Q: A leucine sits beside glutamines and acidic residues on a largely helical face of the target, a bacterial polymerase nucleotidyl transferase domain-containing protein. The binder is a nanobody.

The target sequence is MKNRYDRFLTDKERKGLQLFSHQLRQLLGDELQEIELFGSKVRGDSDQESDIDILIIVKSKDWRIHEEICGLAADINLDYDCNISPVIYSQEEYGKNRYFRTLFIQYIEREGIPL

The starting nanobody is EVQLQASGGGLVQAGGSLRLSCAASGRTFSLGFRAWFRQAPGKEREFVTAIIGFAGTTSYTDSVKGRFTISRDNAKNTVYLEMNSLKPEDTAVYYCATARYADIDTIRLEENYKYWGQGTQVTVSS

A model of the two together, with the target as the first chain:
Amino acid sequence: MKNRYDRFLTDKERKGLQLFSHQLRQLLGDELQEIELFGSKVRGDSDQESDIDILIIVKSKDWRIHEEICGLAADINLDYDCNISPVIYSQEEYGKNRYFRTLFIQYIEREGIPL
Amino acid sequence: EVQLQASGGGLVQAGGSLRLSCAASGRTFSLGFRAWFRQAPGKEREFVTAIIGFAGTTSYTDSVKGRFTISRDNAKNTVYLEMNSLKPEDTAVYYCATARYADIDTIRLEENYKYWGQGTQVTVSS
Repeated sequence: MKNRYDRFLTDKERKGLQLFSHQLRQLLGDELQEIELFGSKVRGDSDQESDIDILIIVKSKDWRIHEEICGLAADINLDYDCNISPVIYSQEEYGKNRYFRTLFIQYIEREGIPL
Repeated sequence: EVQLQASGGGLVQAGGSLRLSCAASGRTFSLGFRAWFRQAPGKEREFVTAIIGFAGTTSYTDSVKGRFTISRDNAKNTVYLEMNSLKPEDTAVYYCATARYADIDTIRLEENYKYWGQGTQVTVSS
């Protein structure tokens, strides 16, 4: 089955996103629990300036992991002319804060695509 | 931008030990693919070992397995190479390097490393 989000990404965005996903797995190993694309690039209502919204769930509540993910996104955004926008949760944060972010969870359940 | 400072080289007798350090300055953890290479006189630069990202996965060339240990202190942004049971054939300039992007399948290829330290001389006498 053809990935529906490929049609809404430029060549540079597709390559940048593939690199981002690969790099997260290399750098985080077992800390990385989930990585999913969501938002306008999945729905098909994006334009050239739209963000590539990525949900990332990690095991640990560690600020260094957050910094590593954000730094990687920034590097790829510069190199590939992308707007990767990571939304990062620990497993604990995702579970405990679900109530306050019910709309976001609904968006993820409706449209999130595992990477 | 990343700058790497390698230190800790010196002259040791065979069977001795040495600890190299490589301090990095710069802000991006996406460059967390940290490696040591070495170049003996008249030879091409060769991969020694690497440590990868937050997970801390390590890889070693066969000739140093069991004798060398790579480790990391993330708070100091520094990697270390503990060299034990040193042999005269370990004599080389040791370079630390970091990759722009990690790729475990090409970890040993020096062309994948963008930032290089100056090198530190290790000399092992018989």

How do they meet?

A: That leucine, target L27, forms a backbone hydrogen bond with binder F54 in CDR2. In CDR3, binder R100 and Y101 reach target D79, while the backbones of binder A102 and I104 bond to target Q23 and Q26. In CDR1, binder R27 pairs with target E67. All structures and binding effects here, however believable, are computed rather than measured.

Q: Each trial builds on the best design so far. The first is G53→M, at a CDR2 glycine that grazes target L27. Should it go into affinity maturation?

A: No; it is predicted to undermine binding, so glycine stays. The mutant has no reliable modelled placement on the target. A long side chain may crowd this loop, though no contacts confirm that.

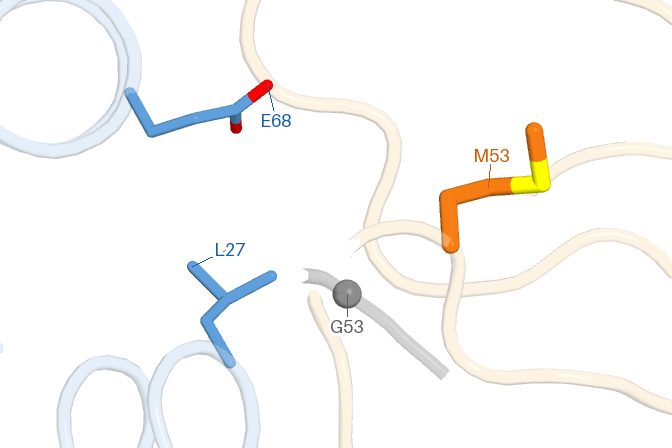
Binder G53→M near target L27 and E68, with the old residue gray, the new one orange and target residues blue. In every panel, a dashed line is a polar contact in that particular model; the text counts only contacts that most of the models share.

Q: Binder F54 lies against target E31, D62 and I65, and binder I104 against target Q26. Does F54→W/I104→V strengthen the hold?

A: No, predicted binding stays roughly where it was, and neither is kept. Tryptophan adds target L28 and R64, while valine preserves the Q26 contacts. Both backbone bonds survive and may matter more than side-chain size.

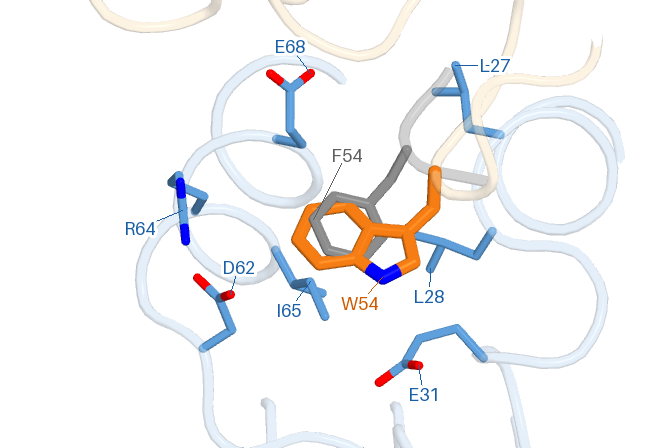
Binder F54→W with target L27, L28, E31, D62, R64 and I65.

Q: Binder S30, in CDR1, has no lasting target contact. Can I order S30→F without worrying about losing binding?

A: Yes, binding is expected to hold steady, though the mutation is not carried forward. Phenylalanine rests on target R64 and E68, and its backbone bonds to E68. These added contacts bring no evident benefit.

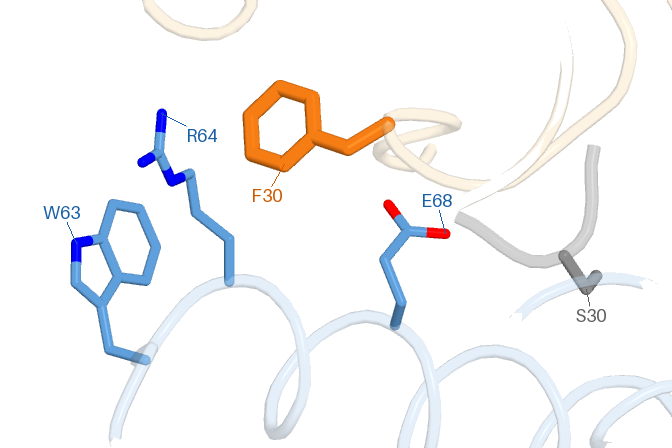
Binder S30→F near target W63, R64 and E68, with the old binder laid onto the new pose.

Q: Binder R100 forms a salt bridge with target D79. Does R100→K belong in the maturation round?

A: Yes; it is predicted to boost binding and joins the best design so far. Lysine keeps the bridge and also lies against target D75, so its slimmer tip may suit this acidic patch. Elsewhere, binder F33 meets target L27 and binder D103 bonds to target H22, while binder I104 loses its packing against target Q26.

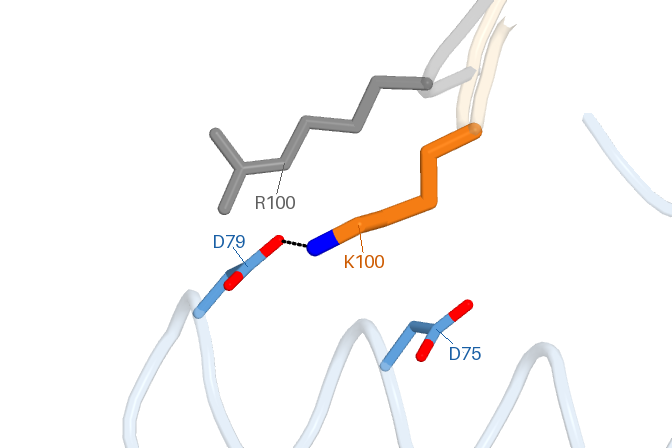
Binder R100→K with target D75 and D79.

Q: Binder Y101 nestles among target L19, Q23, L72, D75 and I76, hydrogen bonding to D79 and the backbone of D75 and I76. Does Y101→N tighten the grip?

A: No, predicted binding gets far weaker, and tyrosine stays. No convincing bound arrangement emerges. Asparagine is probably too short and polar to cover the hydrophobic side chains while reaching tyrosine's hydrogen-bond partners.

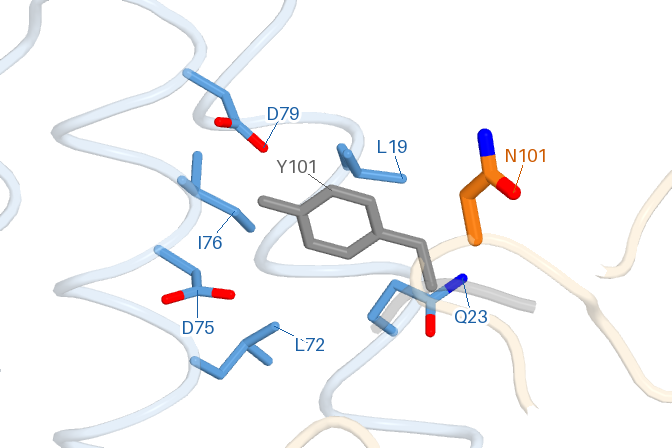
Binder Y101→N with target L19, Q23, L72, D75, I76 and D79.

Q: Binder F29, in CDR1, makes no consistent contact, and binder A102 offers only its backbone bond to target Q23. Is F29→L/A102→V safe to order?

A: Yes, binding is predicted to improve, and both mutations are kept. Valine rests on target Q26 and L27, with backbone bonds to Q23 and Q26, while leucine just brushes target E68. Binder I104 regains its packing, and the recent contacts of binder F33 and D103 disappear. Valine's fit is a plausible reason, but the trial cannot separate the two mutations.

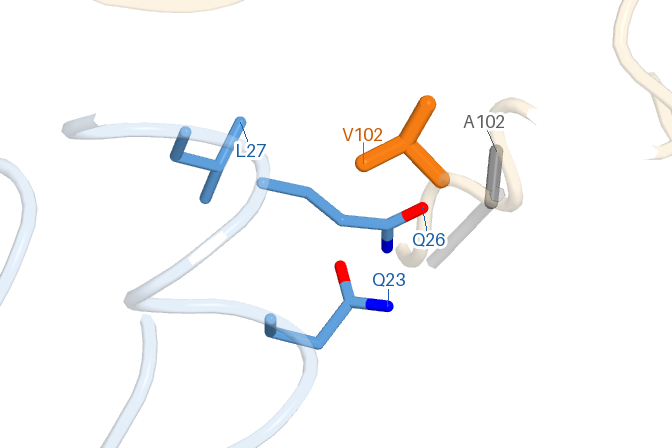
Binder A102→V with target Q23, Q26 and L27.

Q: Binder D103 skims target Q26, which binder I104 holds through packing and a backbone bond. Should D103→E/I104→L go into maturation?

A: Optional; computed binding seems unaffected, and the pair is left out. Glutamate bonds to target H22, and leucine keeps the Q26 contacts. Binder F54, A55 and N74 gain contacts with target E68, L27 and R64, respectively. Both swaps conserve side-chain chemistry, which may explain the tolerance.

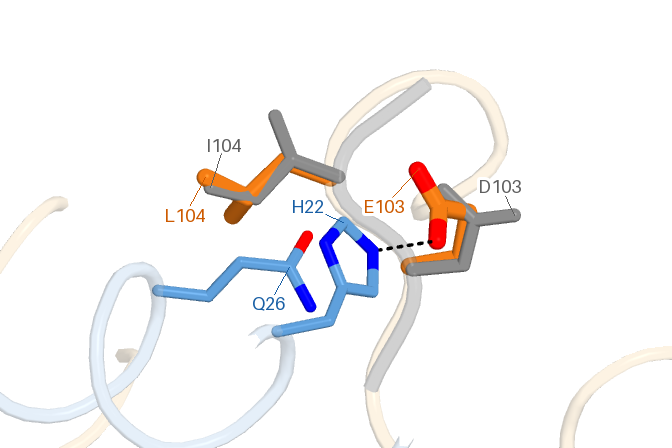
Binder D103→E/I104→L with target H22 and Q26.

Q: Binder F54 still rests on target E31, D62 and I65, while its neighbour A55 has no stable contact. Does F54→L/A55→S strengthen binding?

A: No, predicted binding is about the same, so neither is adopted. Leucine keeps the backbone bond to target L27 but packs only against I65, and serine grazes target L27 and G29. The ring's contacts with the acidic residues appear dispensable.

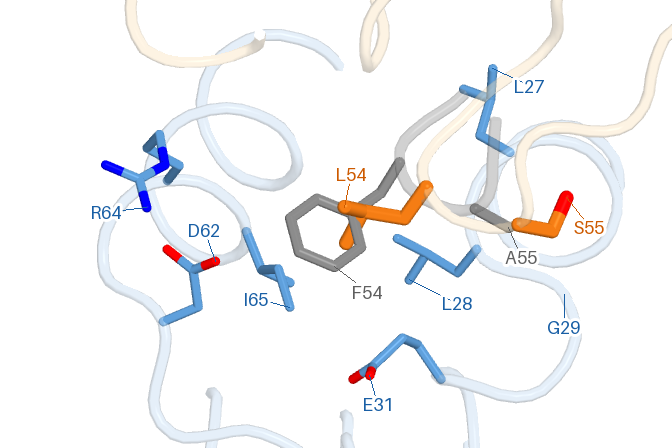
Binder F54→L/A55→S with target L27, G29, E31, D62 and I65.

Q: Can I order F54→L alone, replacing that same ring, without losing binding?

A: Yes, binding is expected to hold, though phenylalanine stays in the design. Here leucine leans on target E31 and again bonds to the L27 backbone. That bond needs no particular side chain, which may be why the swap is harmless.

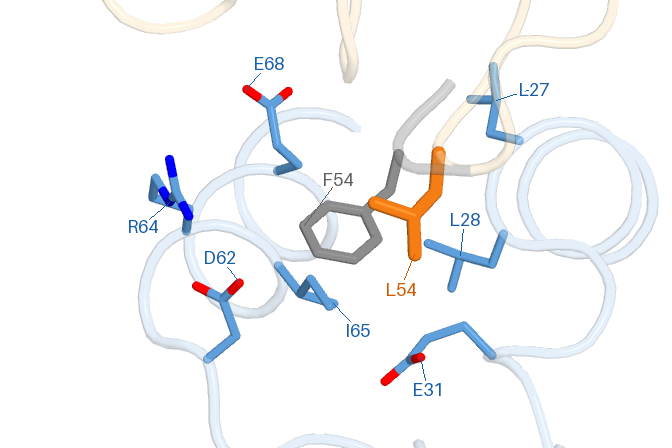
Binder F54→L with target L27, E31, D62 and I65.

Q: F54→L/I104→V replaces that ring and shortens the binder side chain on target Q26. Is it one for the maturation round?

A: Optional; modelled binding hardly moves, and the design is unchanged. Leucine touches target E31 and I65, valine still touches target Q26, and both backbone bonds persist. Smaller hydrophobic residues seem sufficient at both positions.

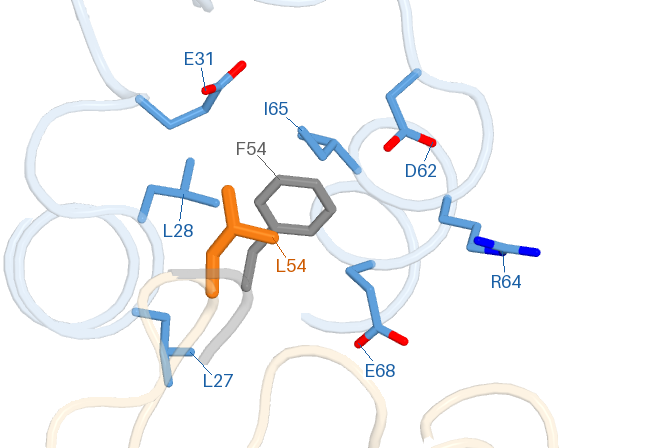
Binder F54→L with target L27, L28, E31, D62 and I65.

Q: With binder L29 and V102 in place, Y101 still sits among target L19, Q23, L72, D75 and I76 and bonds to D79. Does Y101→N improve the hold in this setting?

A: No, predicted binding is again far weaker, and the mutation is rejected. The nanobody has no dependable placement, suggesting that the neighbouring valine cannot make up for the missing ring.

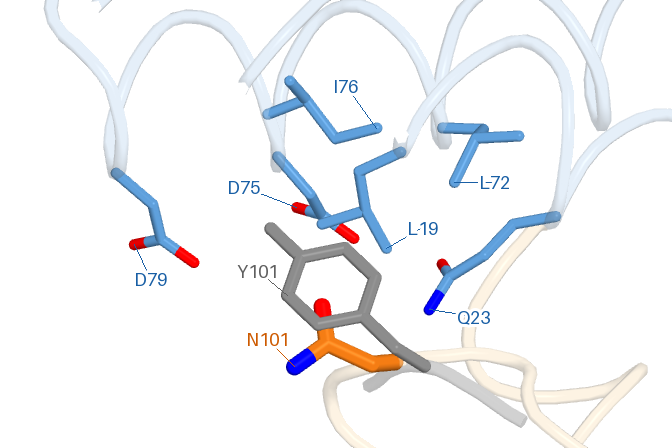
Binder Y101→N beside target L19, Q23, L72, D75, I76 and D79.

Q: Y101→H/V102→L changes that tyrosine along with the valine lying on target Q26 and L27. Can I order it without worry?

A: No, binding is predicted to drop sharply, so neither is kept. No trustworthy complex emerges. Histidine is aromatic, but smaller and more polar than tyrosine, and leucine might crowd the adjacent helix. Either or both could be responsible.

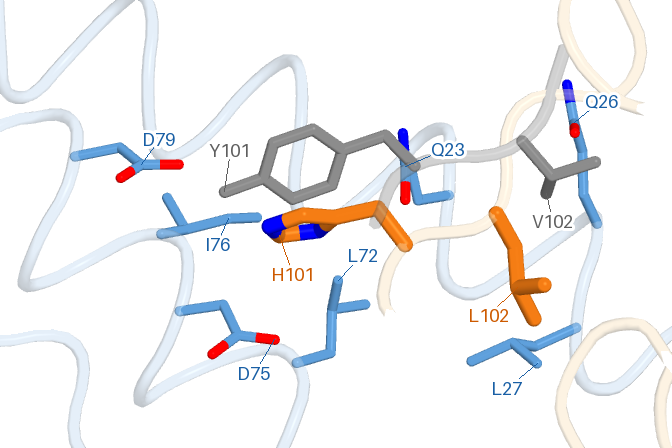
Binder Y101→H/V102→L with target Q23, Q26, L27, L72, D75, I76 and D79.

Q: F54→Y adds a hydroxyl to the ring beside target E31, D62 and I65. Should it enter maturation?

A: Optional; predicted binding is much the same, and it is not taken up. Tyrosine bonds to target D62, rests on L28, E31 and I65, and keeps the L27 backbone bond. The new hydrogen bond may only repay the cost of displacing water.

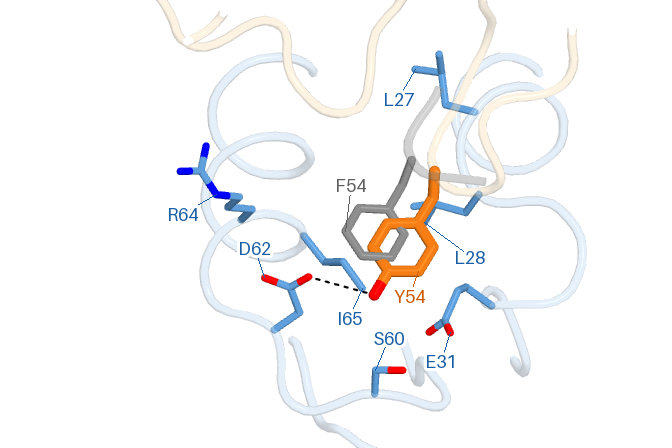
Binder F54→Y with target L27, L28, E31, D62 and I65.

Q: Binder L29 only brushes target E68. Does L29→G make the nanobody hold on more firmly?

A: No, computed binding stays about level, and leucine remains. Glycine lightly touches target E67 and E68, and binder F54 picks up target R64. The side chain at binder position 29 apparently contributes little directly.

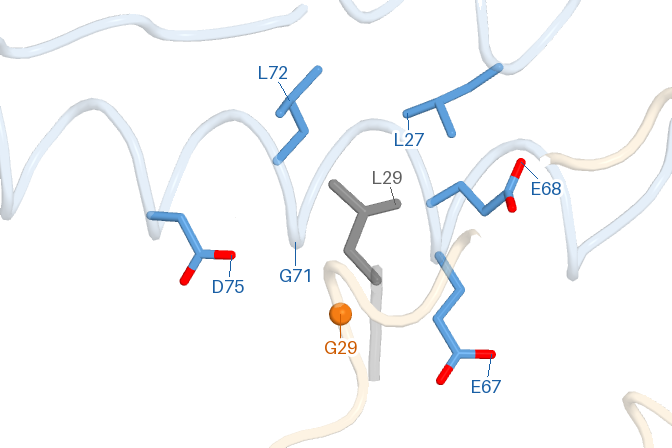
Binder L29→G with target L27, E67, E68, G71, L72 and D75.

Q: Binder D103 makes only glancing contact with target Q26. Can I order D103→I without risking binding?

A: No, binding is predicted to drop, so aspartate stays. Isoleucine finds no lasting target contact, and the contacts do not explain the loss. Since glutamate is tolerated alongside I104→L, an acidic or polar residue may help the loop's shape or solvation.

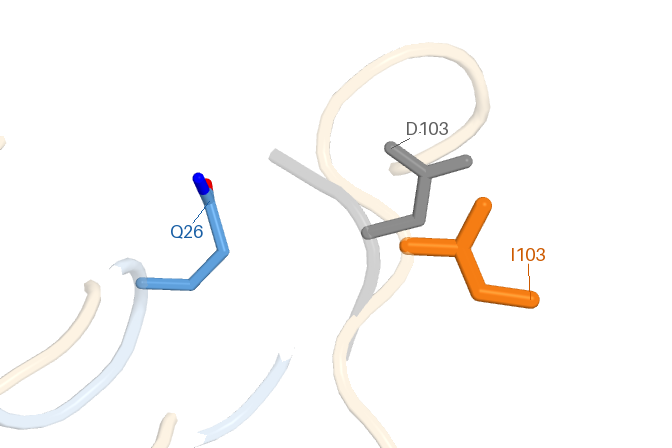
Binder D103→I with target Q26.

Q: L29→V shortens the binder leucine that skims target E68. Should it join the maturation round?

A: Optional; binding seems unaffected in the prediction, and it is not retained. Valine makes no regular target contact, while binder A55 gains a backbone bond to target L27. This again suggests a permissive position at the interface's edge.

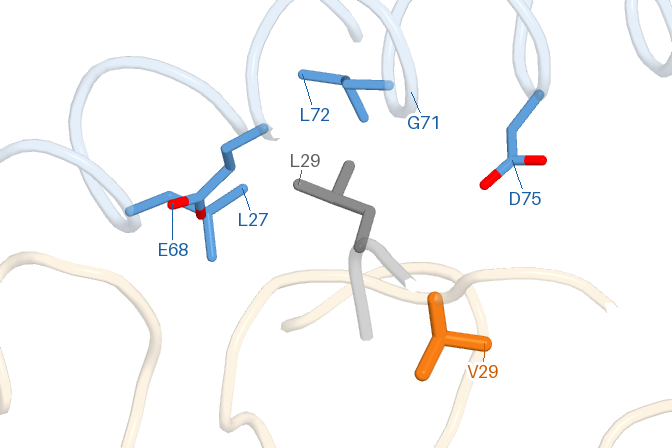
Binder L29→V with target L27, E68, G71, L72 and D75.

Q: G53→P replaces the binder glycine that grazes target L27. Does it strengthen the hold?

A: No, predicted binding is roughly unchanged, and glycine stays. Proline has no persistent contact. Binder F54 loses its bond to target L27 and its packing on E31, and binder R27 loses a salt bridge, by now with target D75. In exchange, binder S30, I52 and F54 meet target G71, L27 and L28, respectively. These shifts may balance, with the loop accommodating compact proline more easily than methionine.

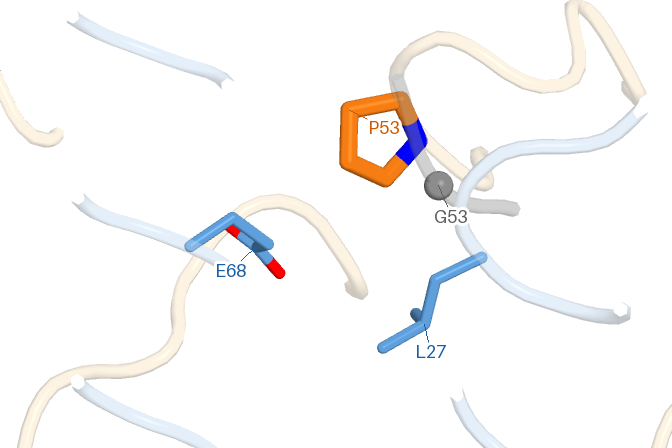
Binder G53→P with target L27 and E68.

Q: Binder A99, in CDR3, has no sustained target contact. Can I safely order A99→M?

A: Yes, binding is expected to improve, and the mutation is kept. Methionine has no sustained contact either, though binder F54 now rests on target L28. The contacts offer little explanation; methionine might support the binding loops from within the nanobody.

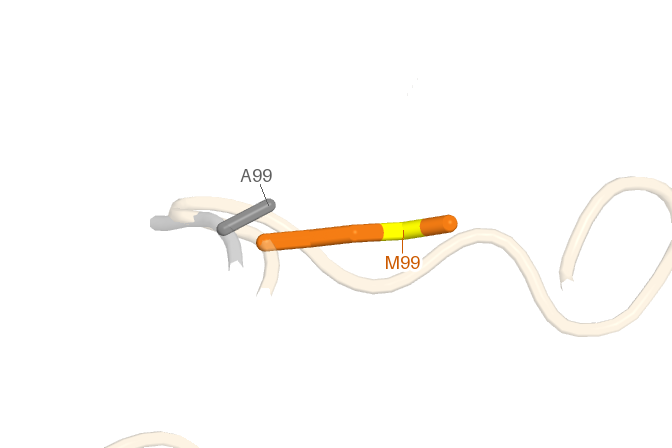
Binder A99→M, with no target residue close enough to be drawn.

Q: Which design is best overall?

A: The one carrying F29→L/A99→M/R100→K/A102→V. It is predicted to bind far better than the start, with moderate confidence in the modelled interface.

Its sequence is EVQLQASGGGLVQAGGSLRLSCAASGRTLSLGFRAWFRQAPGKEREFVTAIIGFAGTTSYTDSVKGRFTISRDNAKNTVYLEMNSLKPEDTAVYYCATMKYVDIDTIRLEENYKYWGQGTQVTVSS

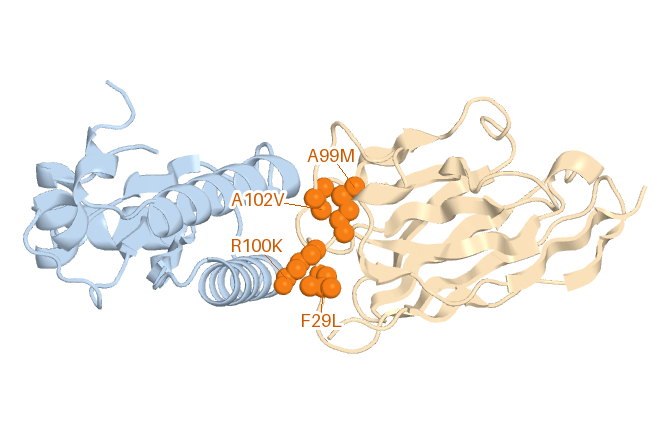
The whole final complex, with the target pale blue, the binder pale orange and side chains that differ from the start as orange spheres.

Q: What does this target want from a binder?

A: The predictions favor an interface carried by CDR3. Binder position 101 wants tyrosine, to cover target L19, L72 and I76 while bonding to D79. Beside it, lysine at 100 suits target D75 and D79. Valine at 102, adopted together with leucine at 29, covers target L27, and the backbones of binder 102 and 104 engage the target's glutamines. Methionine is favored at binder 99, an acidic residue at 103 and an aliphatic one at 104.

Binder position 54 accepts leucine or a large aromatic, with no predicted reward for extra bulk. CDR1 adds contacts with target L27, E68 and D75, yet tolerates the changes tried at binder 29 and 30. The predictions argue against Y101→N and Y101→H/V102→L above all, and also against G53→M and D103→I, which show that a residue can matter while scarcely touching the target.